Editing a minibinder against a guanylate cyclase domain-containing protein

The target is a guanylate cyclase domain-containing protein from Betaproteobacteria.

Target sequence: MGIKEDLQSKVQDLVQTSWNGIPNATTIPDETTLTFGNSGSRLNVTVLYADLAGSTQMVDSISDILAAEYYKSFLHCASQLIRRHNGNIQAYDGDRVMGVYIGELQADDAVSTALELNYVVHEIINPTFLAQYGTTHRQMKHTVGIDSGPVLAVKVGVRSAGELTWVGPAANYAAKLNSFSGLDNDFSTRITENAFSLLKSNGSKLGSANEFMWEGPYNNTGRTHYRTRYSRQLPSEASTQSRIRLI

Starting binder sequence: QDEARQEFSSFFKEFAVAVRDGDKESAAEELENLERIIPKMDPEERESKLILVIAYIKSALKRQ

Here is the predicted structure of the unmutated complex.
Amino acid sequence: MGIKEDLQSKVQDLVQTSWNGIPNATTIPDETTLTFGNSGSRLNVTVLYADLAGSTQMVDSISDILAAEYYKSFLHCASQLIRRHNGNIQAYDGDRVMGVYIGELQADDAVSTALELNYVVHEIINPTFLAQYGTTHRQMKHTVGIDSGPVLAVKVGVRSAGELTWVGPAANYAAKLNSFSGLDNDFSTRITENAFSLLKSNGSKLGSANEFMWEGPYNNTGRTHYRTRYSRQLPSEASTQSRIRLI
Amino acid sequence: QDEARQEFSSFFKEFAVAVRDGDKESAAEELENLERIIPKMDPEERESKLILVIAYIKSALKRQ
């Protein structure tokens, strides 16, 4: 039996096999809880995509080693911040990373990730590369897109090591927000109304002086969204004196 | 309680759109809706939502 017949049989099996109940879930499944068969979990999630902006142009204009250092630095920092805020890293794709958040504070956690990543890019990554390389190239820029909605989590792959994939518009719209560019590159973070409406904390909507941090609403994708240029500083390891009360 | 939060989000969205568009009649209507729904929310949320509405108004006035 040739490869044509094998592939035809597999596709027919996939479309003809019934799905045996698709549970609603409250935790992100791992590969041990899903099978390669027609099974999955339904979740209501917030999706964050973090991308290097203009990465194709950057690769064309700098050495492959320098580009690799930018990719590694960005993906490492973004991944650590996603994990720091209870996100689950679901995909790496070249210069971008996807985080998935669930739970009561899912949208707030995604926003915290985005605001801290903005700080890291501008106050850690870019200054470190400037100190090492000078002004021999443009500094990197990044974008973050955030959306919320229902998704179907399924296991895909061809061997015992499958991976999760997420079927639903929230993953698509989070990524689509990152395609918005304009003259003002200071706005690295974008959030849909769907995710904005889930924000529980005023700290996700207001700056330290209680000023509204978001600009919008905008409607250029058929979904209402907002953008922000705000950063959130990372805590440093403080001396024990930060725990001592005066008097 | 979830119903009041959904209504607040809807009214806030429509308020924000009306302010963006300079539609003073719609903005006033949605502000009245916000004033009506905030007291129906959990007591711990009421002050927070009022602060948010005031912060948005101040932001919008600066952009004019």

The structures and binding effects described here may be plausible, but all are computed predictions and none has been measured.

What does K13→Q do to the starting binder, our first template? K13, in the binder's first helix, lies against the target's E193. The edit is predicted to be harmless, and the template stays. Glutamine rests against E193 too, which suggests that this contact does not need a positive charge.

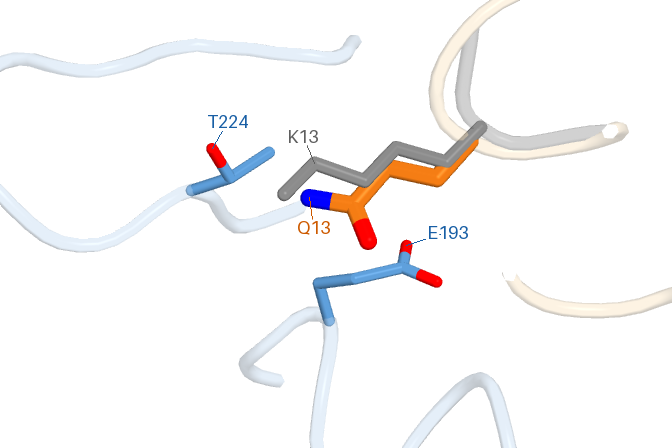
K13→Q beside the target's E193 and T224, with the old side chain gray, the new one orange and target residues blue. Here and below, any dashes link polar atoms that lie close in one sampled model; the description keeps to bonds found in a majority of the models.

What about A16→M, a turn further along the helix? The small alanine touches the target's P217. This edit is predicted to be helpful, and the variant becomes the template. Methionine reaches the target's F196 and Y226, while the binder's F12 loses its contact with F196. A long, flexible, nonpolar side chain probably fills space between these aromatic rings that alanine leaves empty.

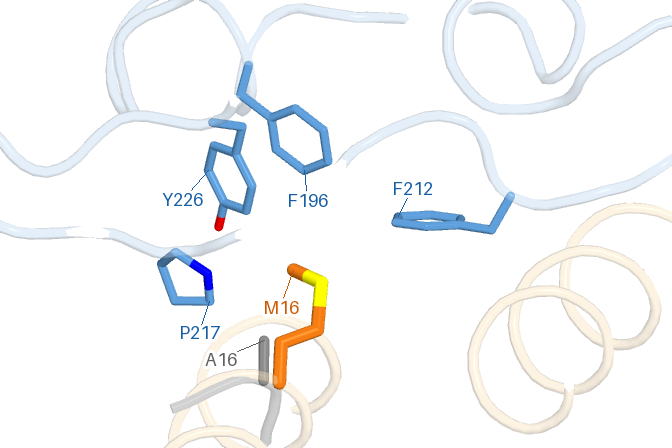
A16→M with the target's F196, F212, P217 and Y226.

Does V17→A matter, given that the valine only grazes the target's P217? It is predicted to be harmless, and the template is unchanged. Alanine grazes the proline as well, so valine's extra methyl groups seem to add little.

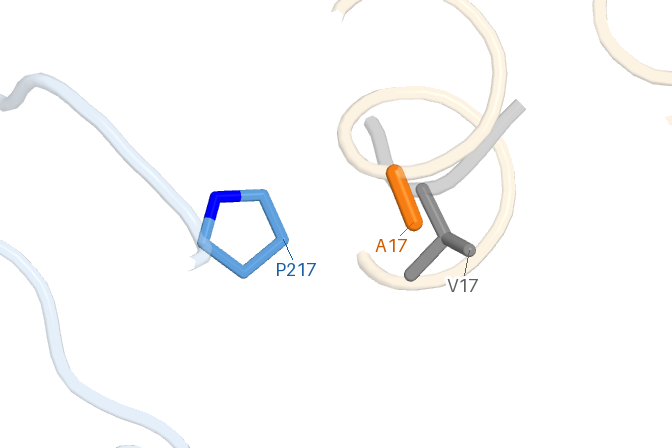
V17→A beside the target's P217.

Now what happens with V17→A/R20→N? Besides valine's light touch, the binder's R20 leans on the target's P217 and hydrogen bonds to its backbone. The prediction is that the pair is helpful, and both edits enter the template. N20 keeps those contacts and adds the target's G216, A17 settles against P217, and the binder's K13 gains a hydrogen bond to the target's S197. Since V17→A alone changed little, the gain likely comes from asparagine, perhaps with alanine's help, fitting closer to this loop.

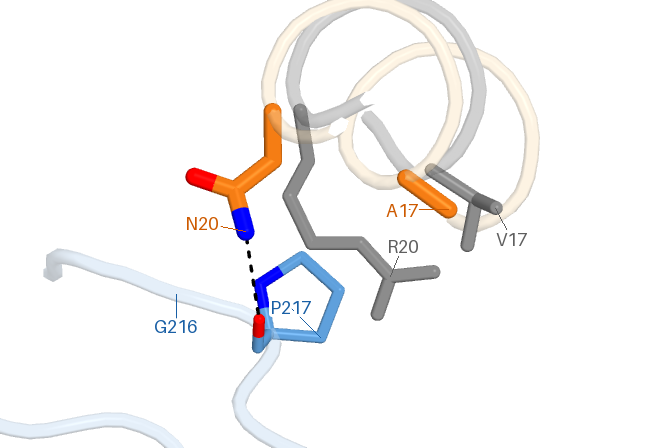
V17→A/R20→N with the target's G216 and P217.

How does M16→N/Y56→F fare? M16 now sits among the target's F196, F212 and Y226, and Y56, in the binder's third helix, rests on F212. The variant is predicted to be very harmful and is dropped. No reliable bound arrangement emerges, so there are no new contacts to read. A short polar residue among aromatic rings is a plausible cause, but the loss of the tyrosine hydroxyl cannot be ruled out.

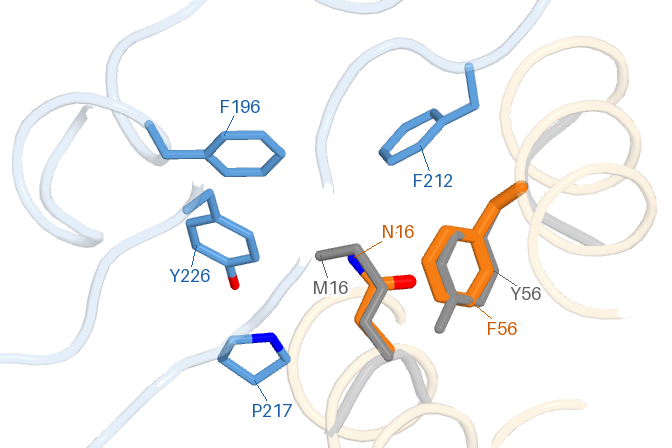
M16→N/Y56→F laid onto the template's pose, with the target's F196, F212, P217 and Y226.

What would you expect of K13→A/L52→I? K13 contacts the target's E193 and S197, while L52, in the third helix, lies against its K205, L206 and F212. Together the edits are predicted to be harmless, and neither is adopted. A13 only brushes E193 and Y226, and I52 trades F212 for the target's N202. Elsewhere in the binder, F12 regains F196 and N20 loses G216. The gains and losses may simply balance.

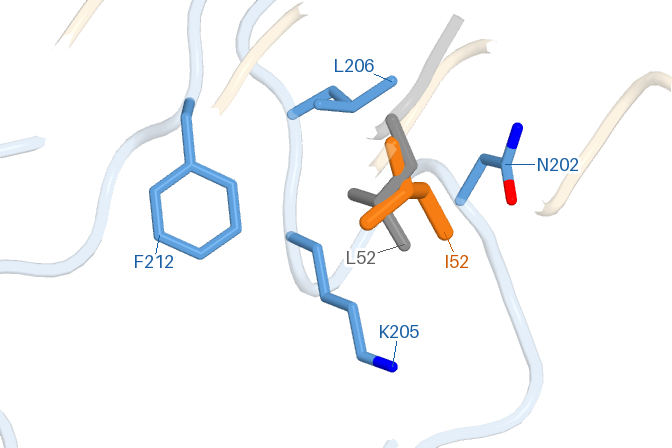
L52→I with the target's N202, K205, L206 and F212.

And I51→V/L52→Y? I51 lightly touches the target's L206 and N210, next to L52 on K205, L206 and F212. The predicted effect is strongly harmful, so the template stands. V51 retains only a faint contact with L206. Y52 leaves F212 and hydrogen bonds to N202, while the binder's S48 loses its own bonds to N202. The larger ring may displace that serine, though the valine could contribute. A new salt bridge from K13 to E193 and a hydrogen bond from the binder's S59 to the F212 backbone do not make up the loss.

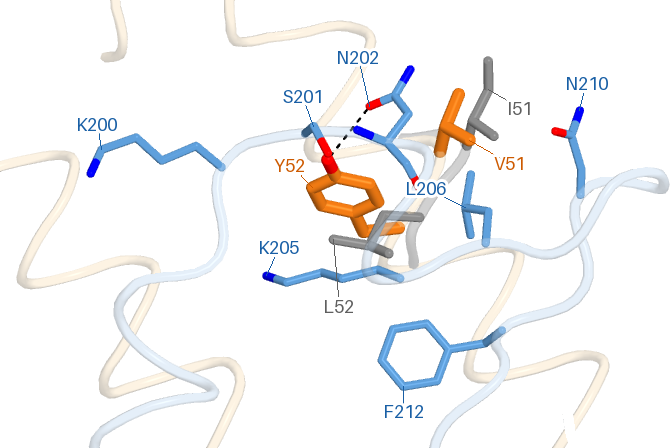
I51→V/L52→Y with target residues including N202, K205, L206, N210 and F212.

What comes of enlarging two side chains with F12→W/A17→L? F12 meets the target's F212, and A17 its P217. This is predicted to be very harmful and is set aside. Both new residues keep those partners, but their neighbours suffer: K13 loses S197, M16 loses F212 and N20 loses G216. Extra bulk at either position may shift the first helix out of its seat.

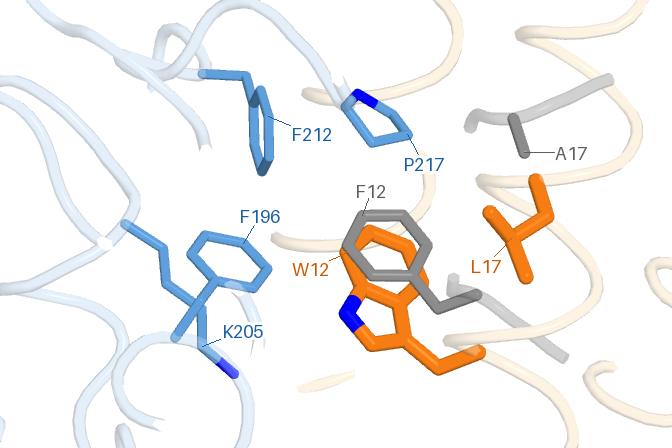
F12→W/A17→L with the target's F196, K205, F212 and P217.

Consider S9→M/P39→A, in the first and second helices. What follows when neither original residue has a consistent contact with the target? The pair is predicted to be helpful and is carried into the template. M9 lies against the target's F196 and S197, and K13 gains a contact with F196 and a salt bridge to E193. Methionine plausibly extends the nonpolar cover over F196. A39 still has no steady partner, but alanine generally suits a helix better than proline, so the credit cannot be assigned to either edit alone.

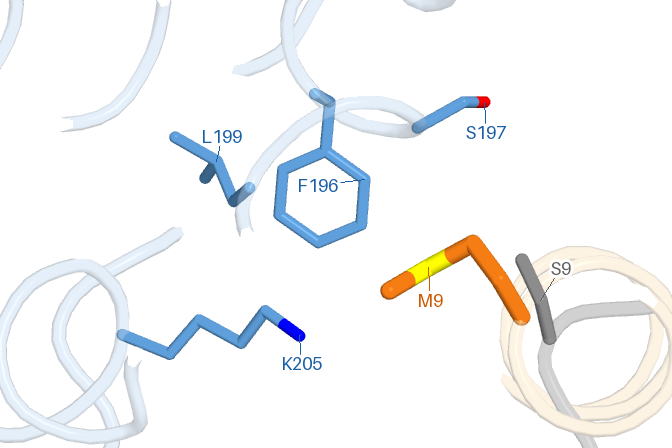
S9→M with the target's F196, S197, L199 and K205.

How about S48→T/L52→I? S48 hydrogen bonds to the target's N202, including through the backbone, and L52 contacts K205, L206 and F212. The variant is predicted to be harmful and is not kept. T48 merely skims N202, I52 touches N202 and K205 but loses L206 and F212, and the binder's D2 comes near the target's like-charged E104. Since L52→I was tolerated in another pairing, suspicion falls on threonine, whose branch next to the backbone may spoil the hydrogen bonding.

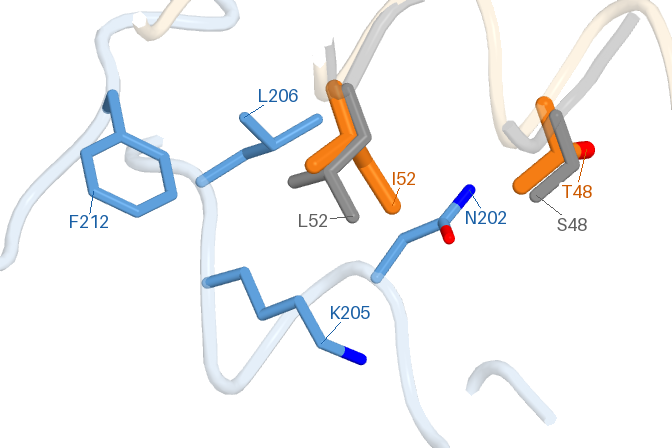
S48→T/L52→I with the target's N202, K205, L206 and F212.

What of F12→M/S59→N? Both residues face the target's F212, F12 closely and S59 only marginally. The pair is predicted to be severely harmful, and the template remains. The binder cannot be placed on the target with confidence. Losing a flat ring against F212 could be responsible, but the asparagine's part is unknown.

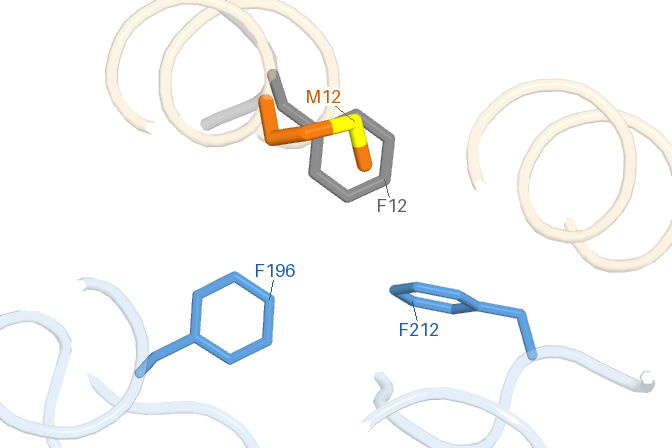
F12→M laid onto the template's pose, with the target's F196 and F212.

Where does F12→Y/S48→D lead? It alters the ring against the target's F212 and the serine bonded to its N202. The prediction is again very harmful, and the variant is discarded. It has no dependable bound structure. Tyrosine brings a hydroxyl to a nonpolar contact and aspartate brings a charge to N202, and this variant cannot separate the two effects.

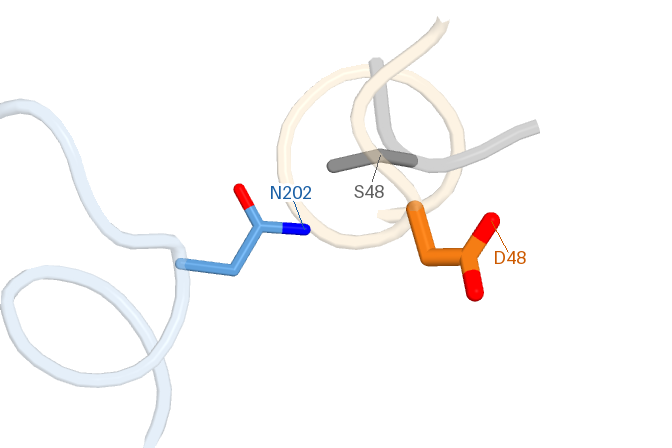
S48→D laid onto the template's pose, with the target's N202.

And if the edits are M16→F/A17→G? M16 is nestled among the target's F196, F212 and Y226, with A17 against P217. These are predicted to be highly harmful, so neither is retained. The modelling finds no convincing way to dock the variant. A rigid ring may not fit where methionine bends into place, and glycine may also weaken the helix.

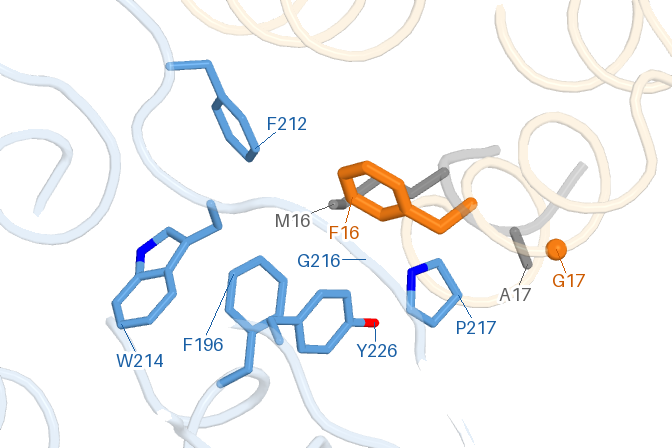
M16→F/A17→G laid onto the template's pose, with target residues including F196, F212, P217 and Y226.

What is the effect of K13→L/N20→H? K13 touches the target's E193 and F196, with a salt bridge to E193 and a hydrogen bond to S197. N20 rests on P217 and bonds to its backbone. The pair is predicted to be helpful and becomes the new template. L13 gives up the polar bonds but contacts E193, F196 and Y226. H20 keeps the backbone bond and spreads across the target's G216, P217 and Y218. F12 also regains F196, while A17 eases away from P217. Fuller coverage of the aromatic patch and the loop probably outweighs the lost bonds, though the edits' separate shares are unknown.

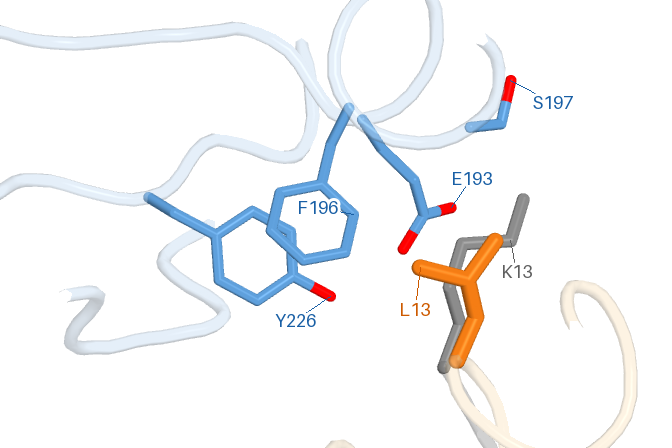
K13→L with the target's E193, F196, S197 and Y226.

How does this template respond to F12→Y/A17→T? F12 now touches both F196 and F212 on the target, and A17 just brushes P217. The change is predicted to be harmful and is left behind. Y12 keeps only F212, and T17 still just brushes P217. H20 loses Y218 and L52 loses F212, despite new contacts from the binder's I51, L52 and S59 to the target's N210, N202 and F212, respectively. Both variants with Y12 fare poorly, hinting that its hydroxyl is unwelcome, though it is never tested alone.

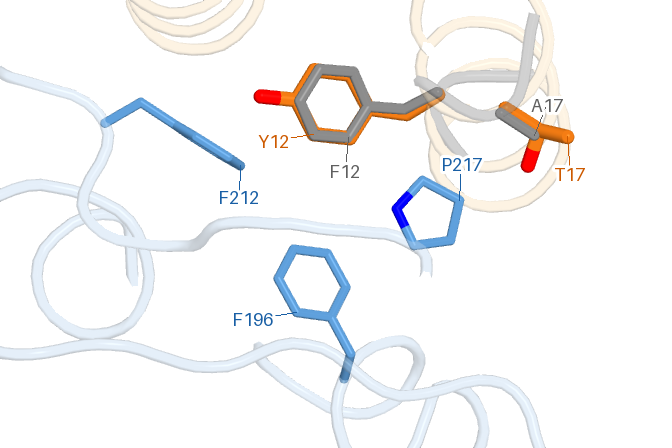
F12→Y/A17→T with the target's F196, F212 and P217.

What about Y56→L/S59→T in the third helix? Y56 lies on the target's F212, which S59 only grazes. The pair is predicted to be harmful, and the template holds. L56 still meets F212, T59 hydrogen bonds to its backbone, and A17 moves back against P217. These contacts do not explain the loss, although leucine may cover F212 less well than an aromatic ring does.

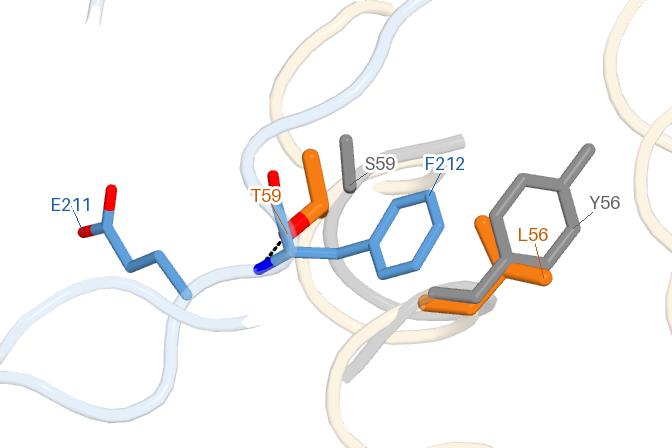
Y56→L/S59→T with the target's E211 and F212.

What does H20→R/S48→D bring? H20 spans the target's G216, P217 and Y218 and bonds to the P217 backbone, while S48 bonds to N202. The variant is predicted to be harmless, and the template is retained. R20 touches only P217, D48 keeps the backbone hydrogen bond with N202, and I51 gains N210. The contacts do not show why narrowing the hold on the loop costs so little. Aspartate is tolerated here, which points toward tyrosine as the trouble in F12→Y/S48→D, though the templates differ.

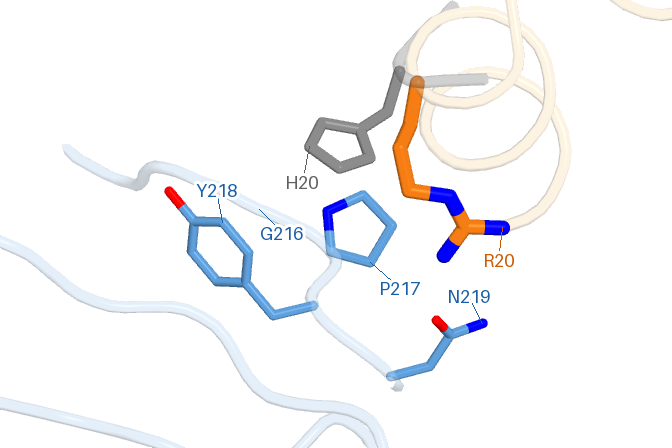
H20→R with the target's G216, P217, Y218 and N219.

What would M16→G/S48→V do? M16 contacts the target's F196, F212 and Y226, and S48 hydrogen bonds to its N202. The pair is predicted to be very harmful and is rejected. No trustworthy complex is obtained. Glycine presumably empties the space among the rings, and valine has no hydroxyl to offer N202, so either could be the cause.

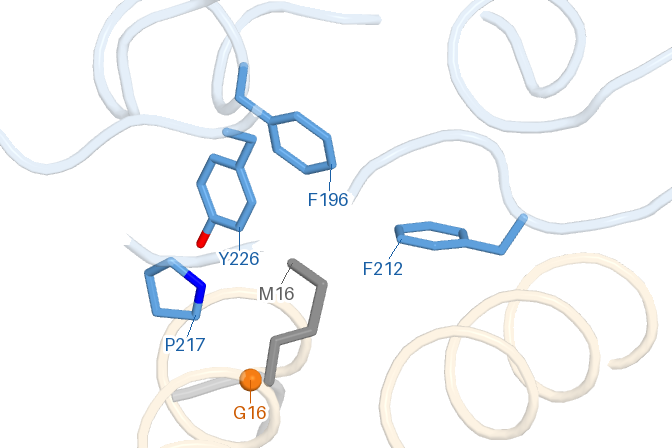
M16→G laid onto the template's pose, with the target's F196, F212, P217 and Y226.

The best design overall is thus the template formed with K13→L/N20→H. Relative to the start it carries S9→M/K13→L/A16→M/V17→A/R20→H/P39→A, and it is predicted to bind far better, with a confidently modelled interface.

Final binder sequence: QDEARQEFMSFFLEFMAAVHDGDKESAAEELENLERIIAKMDPEERESKLILVIAYIKSALKRQ

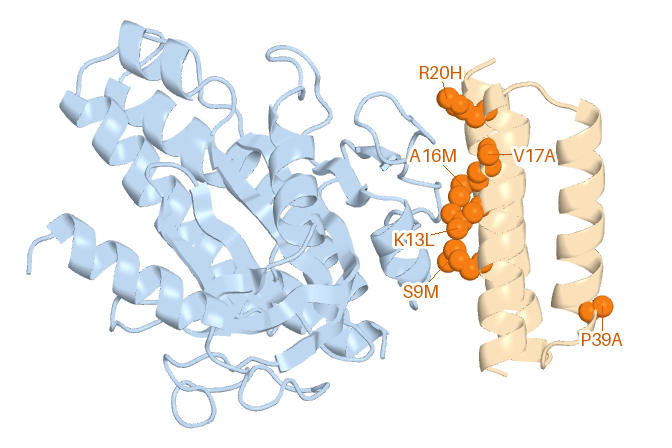
The final complex, with the target pale blue, the binder pale orange and side chains that differ from the start as orange spheres.

So what does this target want? The predictions favor nonpolar cover over its F196, F212 and Y226, supplied by the binder's M9, F12, L13 and M16. Methionine at 16 has the clearest support, since it helps as a single edit and every variant replacing it fares much worse, though always with a second edit. Phenylalanine is the preferred ring at 12, while 13 is more forgiving. At the target's loop from G216 to Y218, the predictions favor a small residue at binder position 17 and, less strictly, histidine or asparagine at 20, bonded to the P217 backbone.

In the binder's third helix, they favor serine at 48, or possibly aspartate, to keep hydrogen bonding with the target's N202. Leucine at 52 covers K205, L206 and F212, and tyrosine at 56 adds a ring against F212. The binder's R63, never edited, forms a salt bridge with the target's E215 in the final model. On the evidence of paired edits, the predictions argue against glycine, asparagine or phenylalanine at 16, extra bulk at 12, 17 or 52, and threonine or valine at 48. They also give little reason to seek a new hydrogen bond or salt bridge at the expense of a good nonpolar fit.